Mutating a minibinder against an AsnC-type helix-turn-helix protein

The target, an HTH asnC-type domain-containing protein from Pseudomonadota: MDEYDRKILSVLSIEGRISMTALGERVGLSKTPVTARVKRLEEEGVITGYRATLSASKLGVEHIAFLEVKLSDTREKALDAFNQAVRAIPEVEACHMIAGGFDYLIKVRTSDIFAYRQVLGEQLSRLPNVASTSTYISMQSVVDTAPIDL

The starting 93-residue binder: GDDDDDEELEEALKIAEELLEELAEIYKENEGNGDKLFRLLFEFIYIQTFEFKFNVKLMIRNGKNDSEEIRRKIEFLRRLVKQLKEFVRENRQ

The site on the target combined a helical patch (Ile113, Phe114, Tyr116, Arg117, Leu120, Gly121, Ser125), a strand running from Ala131 through Ile137, and the loop residues Val130 and Met139. The binder met it mainly with its second helix. All structures and binding outcomes here came from computation, not experiment. Each variant was compared with the parent sequence, meaning the best design up to that point, and every mutation was in the binder.

The first variant changed leucine 40 to tyrosine, where the second helix rested against target Met139. The mutation was predicted to enhance affinity, and this became the parent sequence. Tyr40 kept the same partner, and its broader ring may have offered the flexible methionine a better surface.

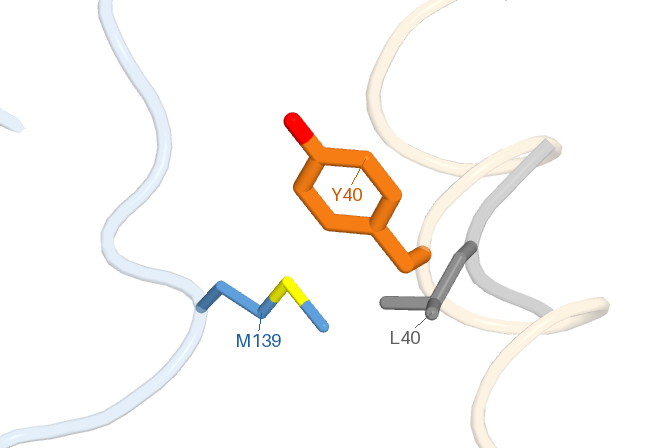
Leucine 40 to tyrosine beside Met139, with the old side chain gray, the new one orange and target residues blue. The close-ups each come from a single predicted structure, whose polar contacts are dashed; the text follows the consensus of the predictions, so the two can differ.

Next came asparagine 55 to serine, also in the second helix. Asn55 had lain against target Ser132 and hydrogen-bonded to Thr133, including its backbone. The complex was expected to form less readily, so the parent stayed. Ser55 made no lasting contact, binder Glu51 lost Thr133, and binder Phe54 lost Leu120, although binder Leu20 gained Arg117. Serine was probably too short to replace the amide at the strand.

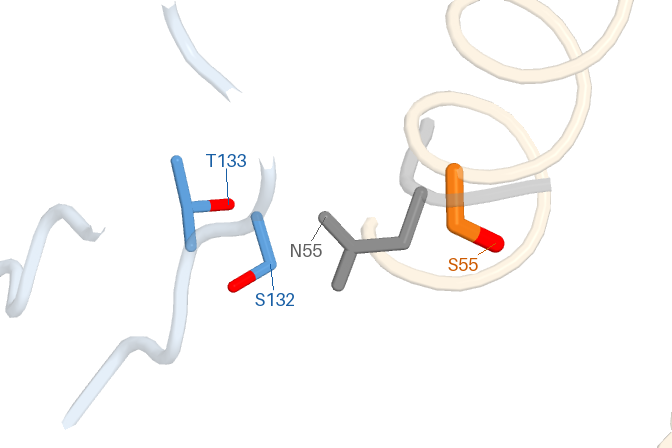
Asparagine 55 to serine, with target Ser132 and Thr133.

Another variant combined phenylalanine 42 to leucine, phenylalanine 50 to tyrosine and asparagine 55 to glutamine. On the target, Phe42 had touched Phe114, Phe50 had covered Arg117, Leu120 and Gly121, and Asn55 had held the strand. Predicted binding fell sharply, and the variant was dropped. No reliable complex emerged. Lost aromatic packing or an overlong amide could have contributed, but the effects could not be separated.

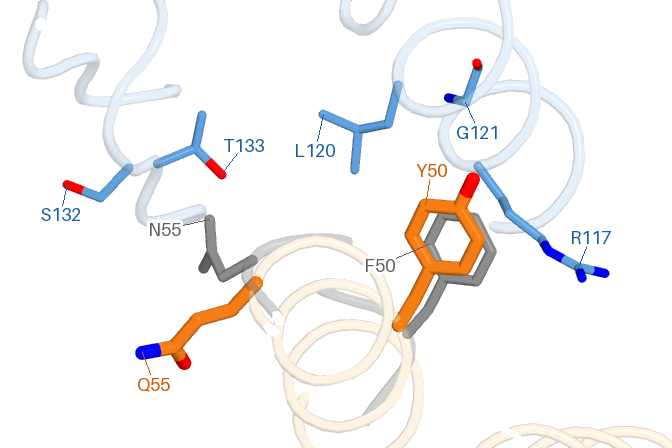
Phenylalanine 50 to tyrosine and asparagine 55 to glutamine, with target Arg117, Leu120, Gly121, Ser132 and Thr133.

Glutamine 48 to histidine altered a second-helix residue that only grazed target Thr135. The change decreased modelled affinity and was not kept. His48 grazed the same threonine, so the contacts did not explain the loss.

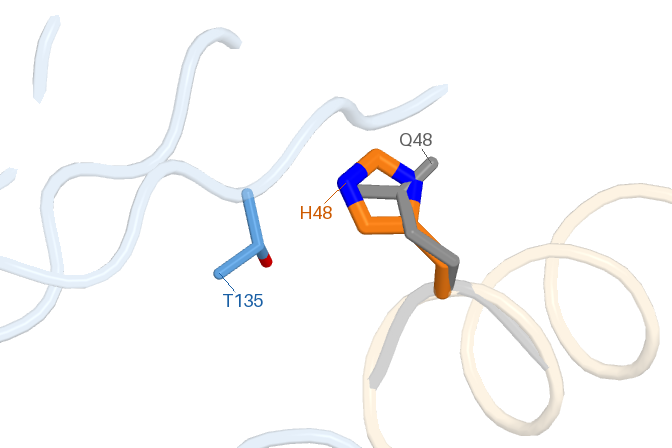
Glutamine 48 to histidine, with target Thr135.

Tyrosine 46 to histidine was then paired with asparagine 55 to glutamine. Tyr46 had nestled against target Ile113, Phe114 and Arg117, hydrogen-bonding to the arginine, while Asn55 had bonded to Thr133. The pair was predicted to impair binding severely and was discarded. The binder could not be placed with confidence. A smaller, more polar ring may have covered the helical patch poorly, though Gln55, now in two heavy losses, was also a suspect.

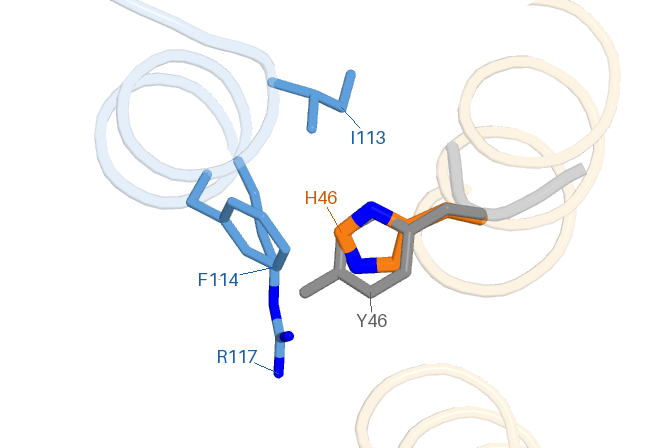
Tyrosine 46 to histidine, with target Ile113, Phe114 and Arg117.

The next variant carried leucine 20 to glutamate, glutamate 43 to aspartate and phenylalanine 50 to tyrosine. Leu20, in the first helix, had no persistent contact in this parent. Glu43 had touched target Ile113 and hydrogen-bonded to target His63, and Phe50 had lain across Arg117, Leu120 and Gly121. The set was scored as affinity-enhancing in the model and became the parent sequence. Glu20 brushed Arg117, Asp43 kept only Ile113, and Tyr50 retained all three partners. Binder Ile47 also gained Arg117. An acid near that arginine plausibly helped, but no mutation could be credited alone. Tyr50 was evidently tolerated in this setting.

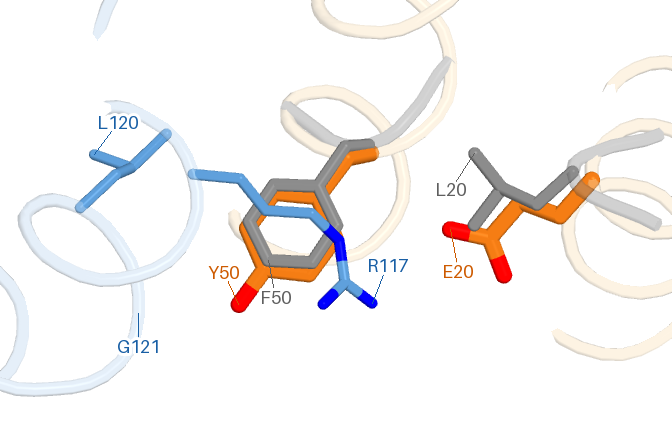
Phenylalanine 50 to tyrosine and leucine 20 to glutamate, with target Arg117, Leu120 and Gly121.

Asparagine 65 to serine fell in a binder loop with no regular target contact. The complex was predicted to form about as readily, and the parent was retained. Ser65 also stayed clear of the target, which probably explained the indifference.

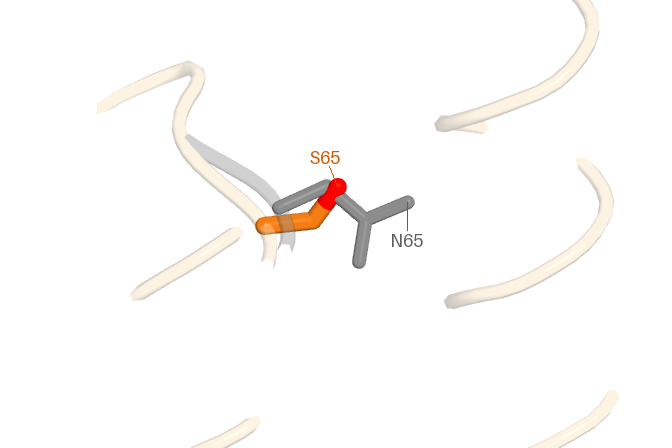
Asparagine 65 to serine, with no target residue close enough to draw.

Arginine 39 to lysine and isoleucine 74 to threonine changed the second and third helices, at positions without steady target partners. Computed binding was essentially unaltered, and neither was adopted. The replacements found no partners either, suggesting these positions mattered little to the interface.

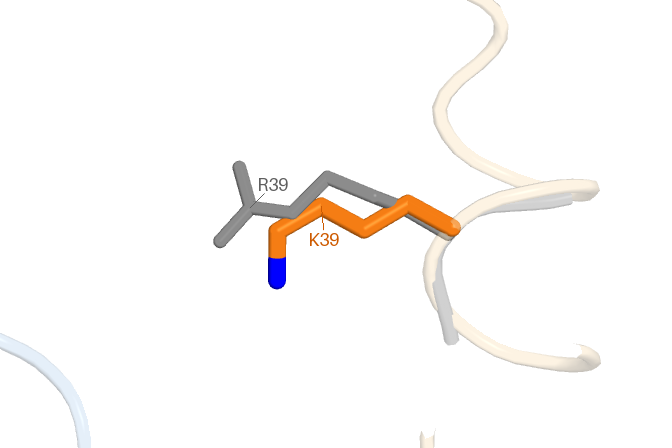
Arginine 39 to lysine, with no target residue near enough to show.

Tyrosine 27 to phenylalanine, glutamate 51 to alanine and phenylalanine 54 to tyrosine came together. Tyr27 had reached from the first helix to target Phe114, and Phe54 had touched Leu120, Ser125 and Thr133. Glu51 had contacted Leu120 and hydrogen-bonded along Thr133, Ser134 and Thr135, including the backbone of the latter two. The changes greatly decreased predicted affinity and were rejected. No trustworthy binding arrangement was found. Alanine cannot make those side-chain hydrogen bonds, making it the likeliest cause, though it was not tested alone.

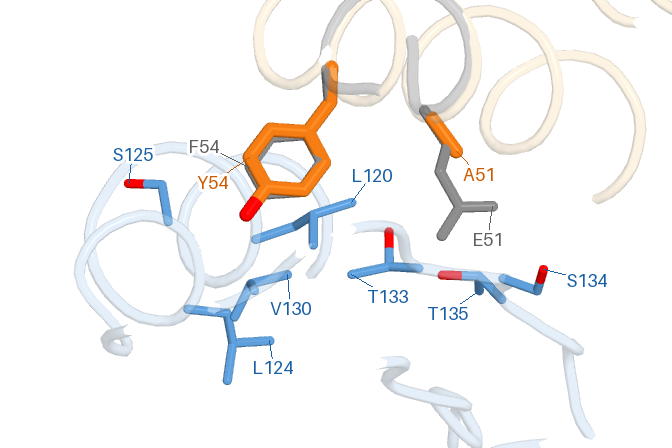
Glutamate 51 to alanine and phenylalanine 54 to tyrosine, with target residues including Leu120, Ser125 and Thr133 through Thr135.

Glutamine 48 to alanine and arginine 61 to alanine trimmed second-helix side chains that skimmed target Thr135 and Ser125, respectively. Judging by the model, this probably made no real difference to binding, so the parent stood. Both light contacts disappeared and had apparently contributed little.

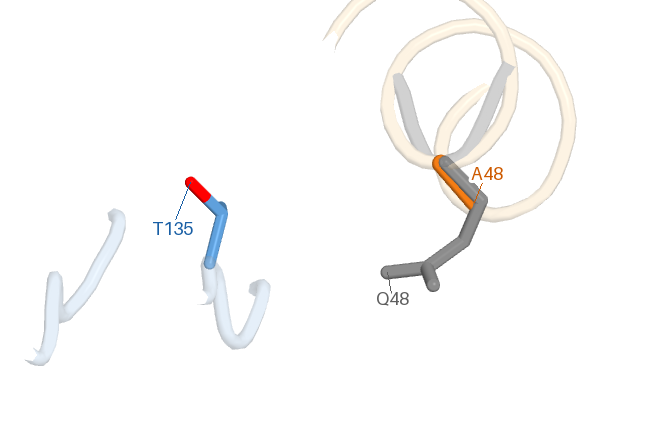
Glutamine 48 to alanine, with target Thr135.

Glutamate 10 to lysine reversed a first-helix charge that had no stable target contact. It was predicted to be roughly affinity-neutral and was left out. Lys10 made no contact either, so the charge was presumably too remote to matter.

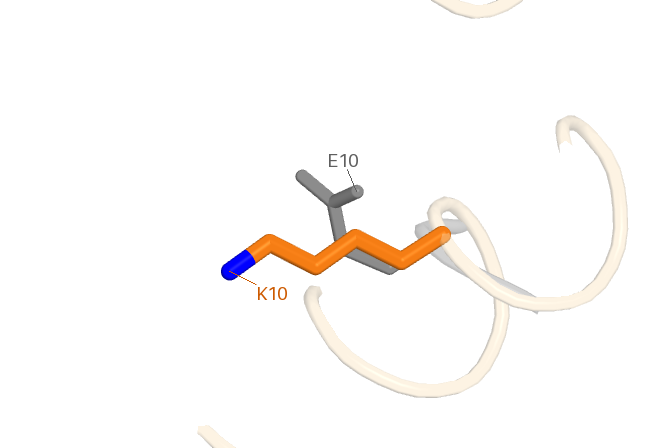
Glutamate 10 to lysine, with no target residue within drawing range.

A further variant combined tyrosine 40 to glutamine, glutamate 51 to threonine and phenylalanine 54 to asparagine. In this parent Tyr40 both touched target Met139 and hydrogen-bonded to its backbone. Glu51 had gripped the strand, and Phe54 had covered Leu120, Ser125 and Thr133. The complex was expected to form less readily, and the parent remained. Gln40 kept the packing without the bond, Thr51 only brushed the glutamate's former partners, and Asn54 hydrogen-bonded to Ser125. Binder Leu58 lost Val130. One new bond apparently could not offset those losses.

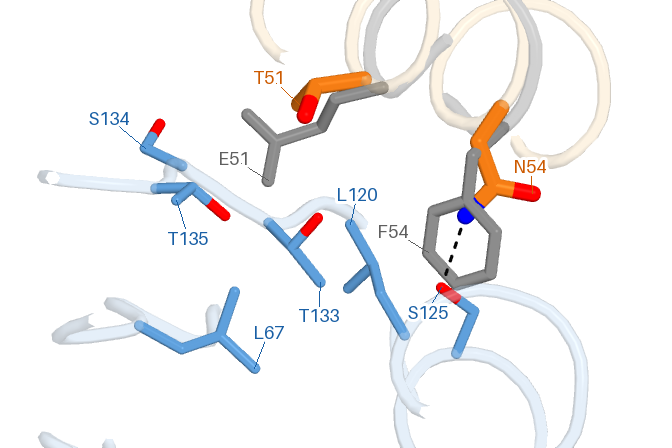
Glutamate 51 to threonine and phenylalanine 54 to asparagine, with target residues including Leu120, Ser125 and Thr133 through Thr135.

Asparagine 55 to threonine replaced the amide that touched target Ser132 and bonded to the Thr133 backbone. Modelled binding was greatly reduced, and the mutation was set aside. Thr55 held no steady contact, and binder Glu51 lost Thr133 and its bond to the Ser134 backbone, though binder Ile47 gained Leu120. As with serine, the damage spread, suggesting that Asn55 helped position Glu51.

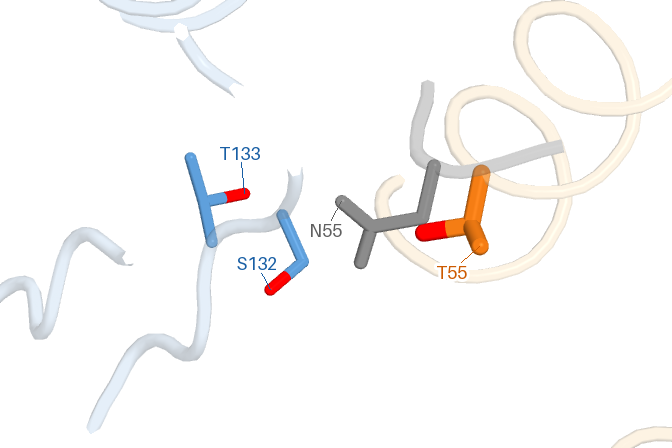
Asparagine 55 to threonine, with target Ser132 and Thr133.

Asparagine 33 to leucine was combined with phenylalanine 54 to valine. Asn33 sat in a loop without a target partner, whereas Phe54 had lain against Leu120, Ser125 and Thr133. Together the changes increased predicted affinity, giving a new parent sequence. Leu33 made no lasting contact, Val54 merely grazed Ser125, and binder Leu58 lost Val130. The contacts did not explain the gain, but the large ring at 54 was evidently dispensable here.

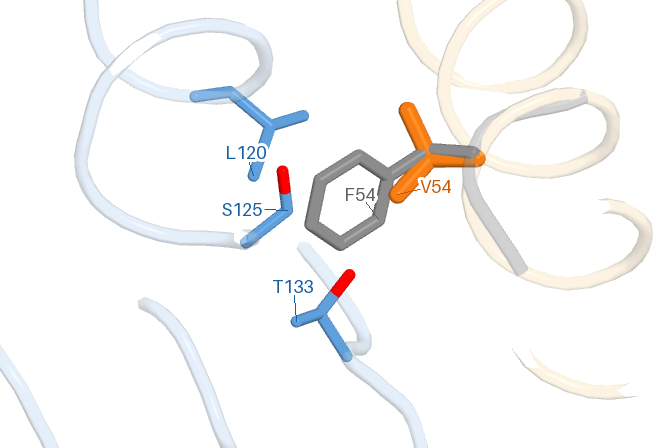
Phenylalanine 54 to valine, with target Leu120, Ser125 and Thr133.

Glutamine 48 to glutamate, glutamate 51 to leucine and leucine 58 to proline all fell in the second helix. In this parent Gln48 hydrogen-bonded to the backbone of target Thr135, Glu51 bonded along Thr133 to Thr135, and Leu58 touched Ala131. The combination was predicted to impair binding severely and was not kept. It yielded no credible complex. Leucine could not replace the glutamate's hydrogen bonds and proline tends to disrupt helices, so either might have been responsible.

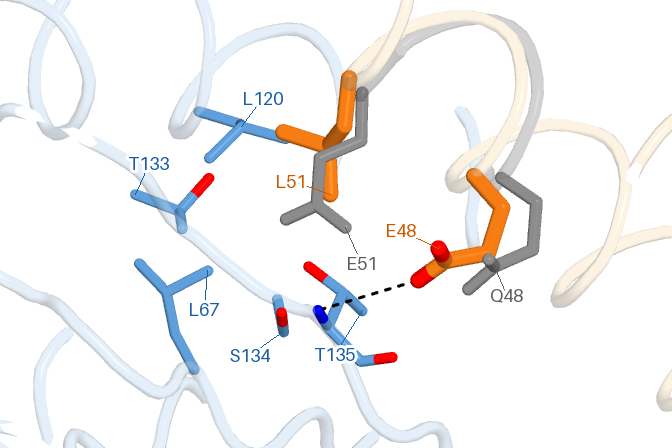
Glutamate 51 to leucine and glutamine 48 to glutamate, with target Leu67, Leu120 and Thr133 through Thr135.

The best design carried Glu20, Leu33, Tyr40, Asp43, Tyr50 and Val54. It had a confidently modelled interface and was predicted to bind far better than the start: GDDDDDEELEEALKIAEELEEELAEIYKENEGLGDKLFRYLFDFIYIQTYEFKVNVKLMIRNGKNDSEEIRRKIEFLRRLVKQLKEFVRENRQ

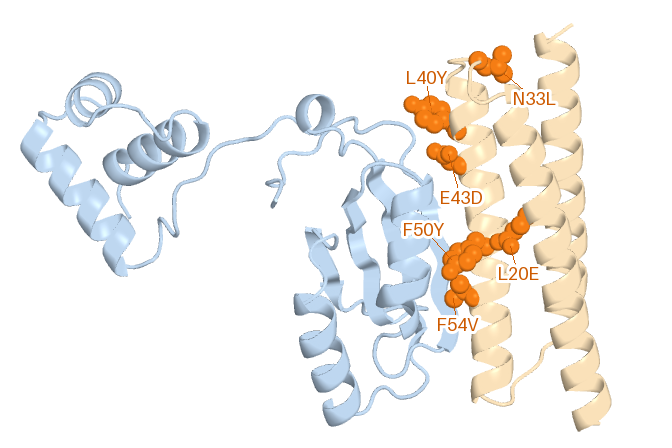
The final complex, with the target pale blue, the binder pale orange and side chains differing from the start as orange spheres.

The predictions favored polar side chains that could reach the target's strand: binder Asn55 at the Thr133 backbone and Glu51 along Thr133 to Thr135. Every variant replacing either fared worse, although only position 55 was changed alone. Against the helical patch, the favored design kept aromatics at binder positions 27, 42, 46 and 50, with Ile47 bridging helix and strand and Glu20 forming a salt bridge to target Arg117. Tyrosine was preferred to leucine at 40, beside target Met139, while valine sufficed at 54. The predictions argued against short hydroxyl side chains at 55, histidine at 48 and, less conclusively, losing the carboxylate at 51 or putting proline in the contact helix.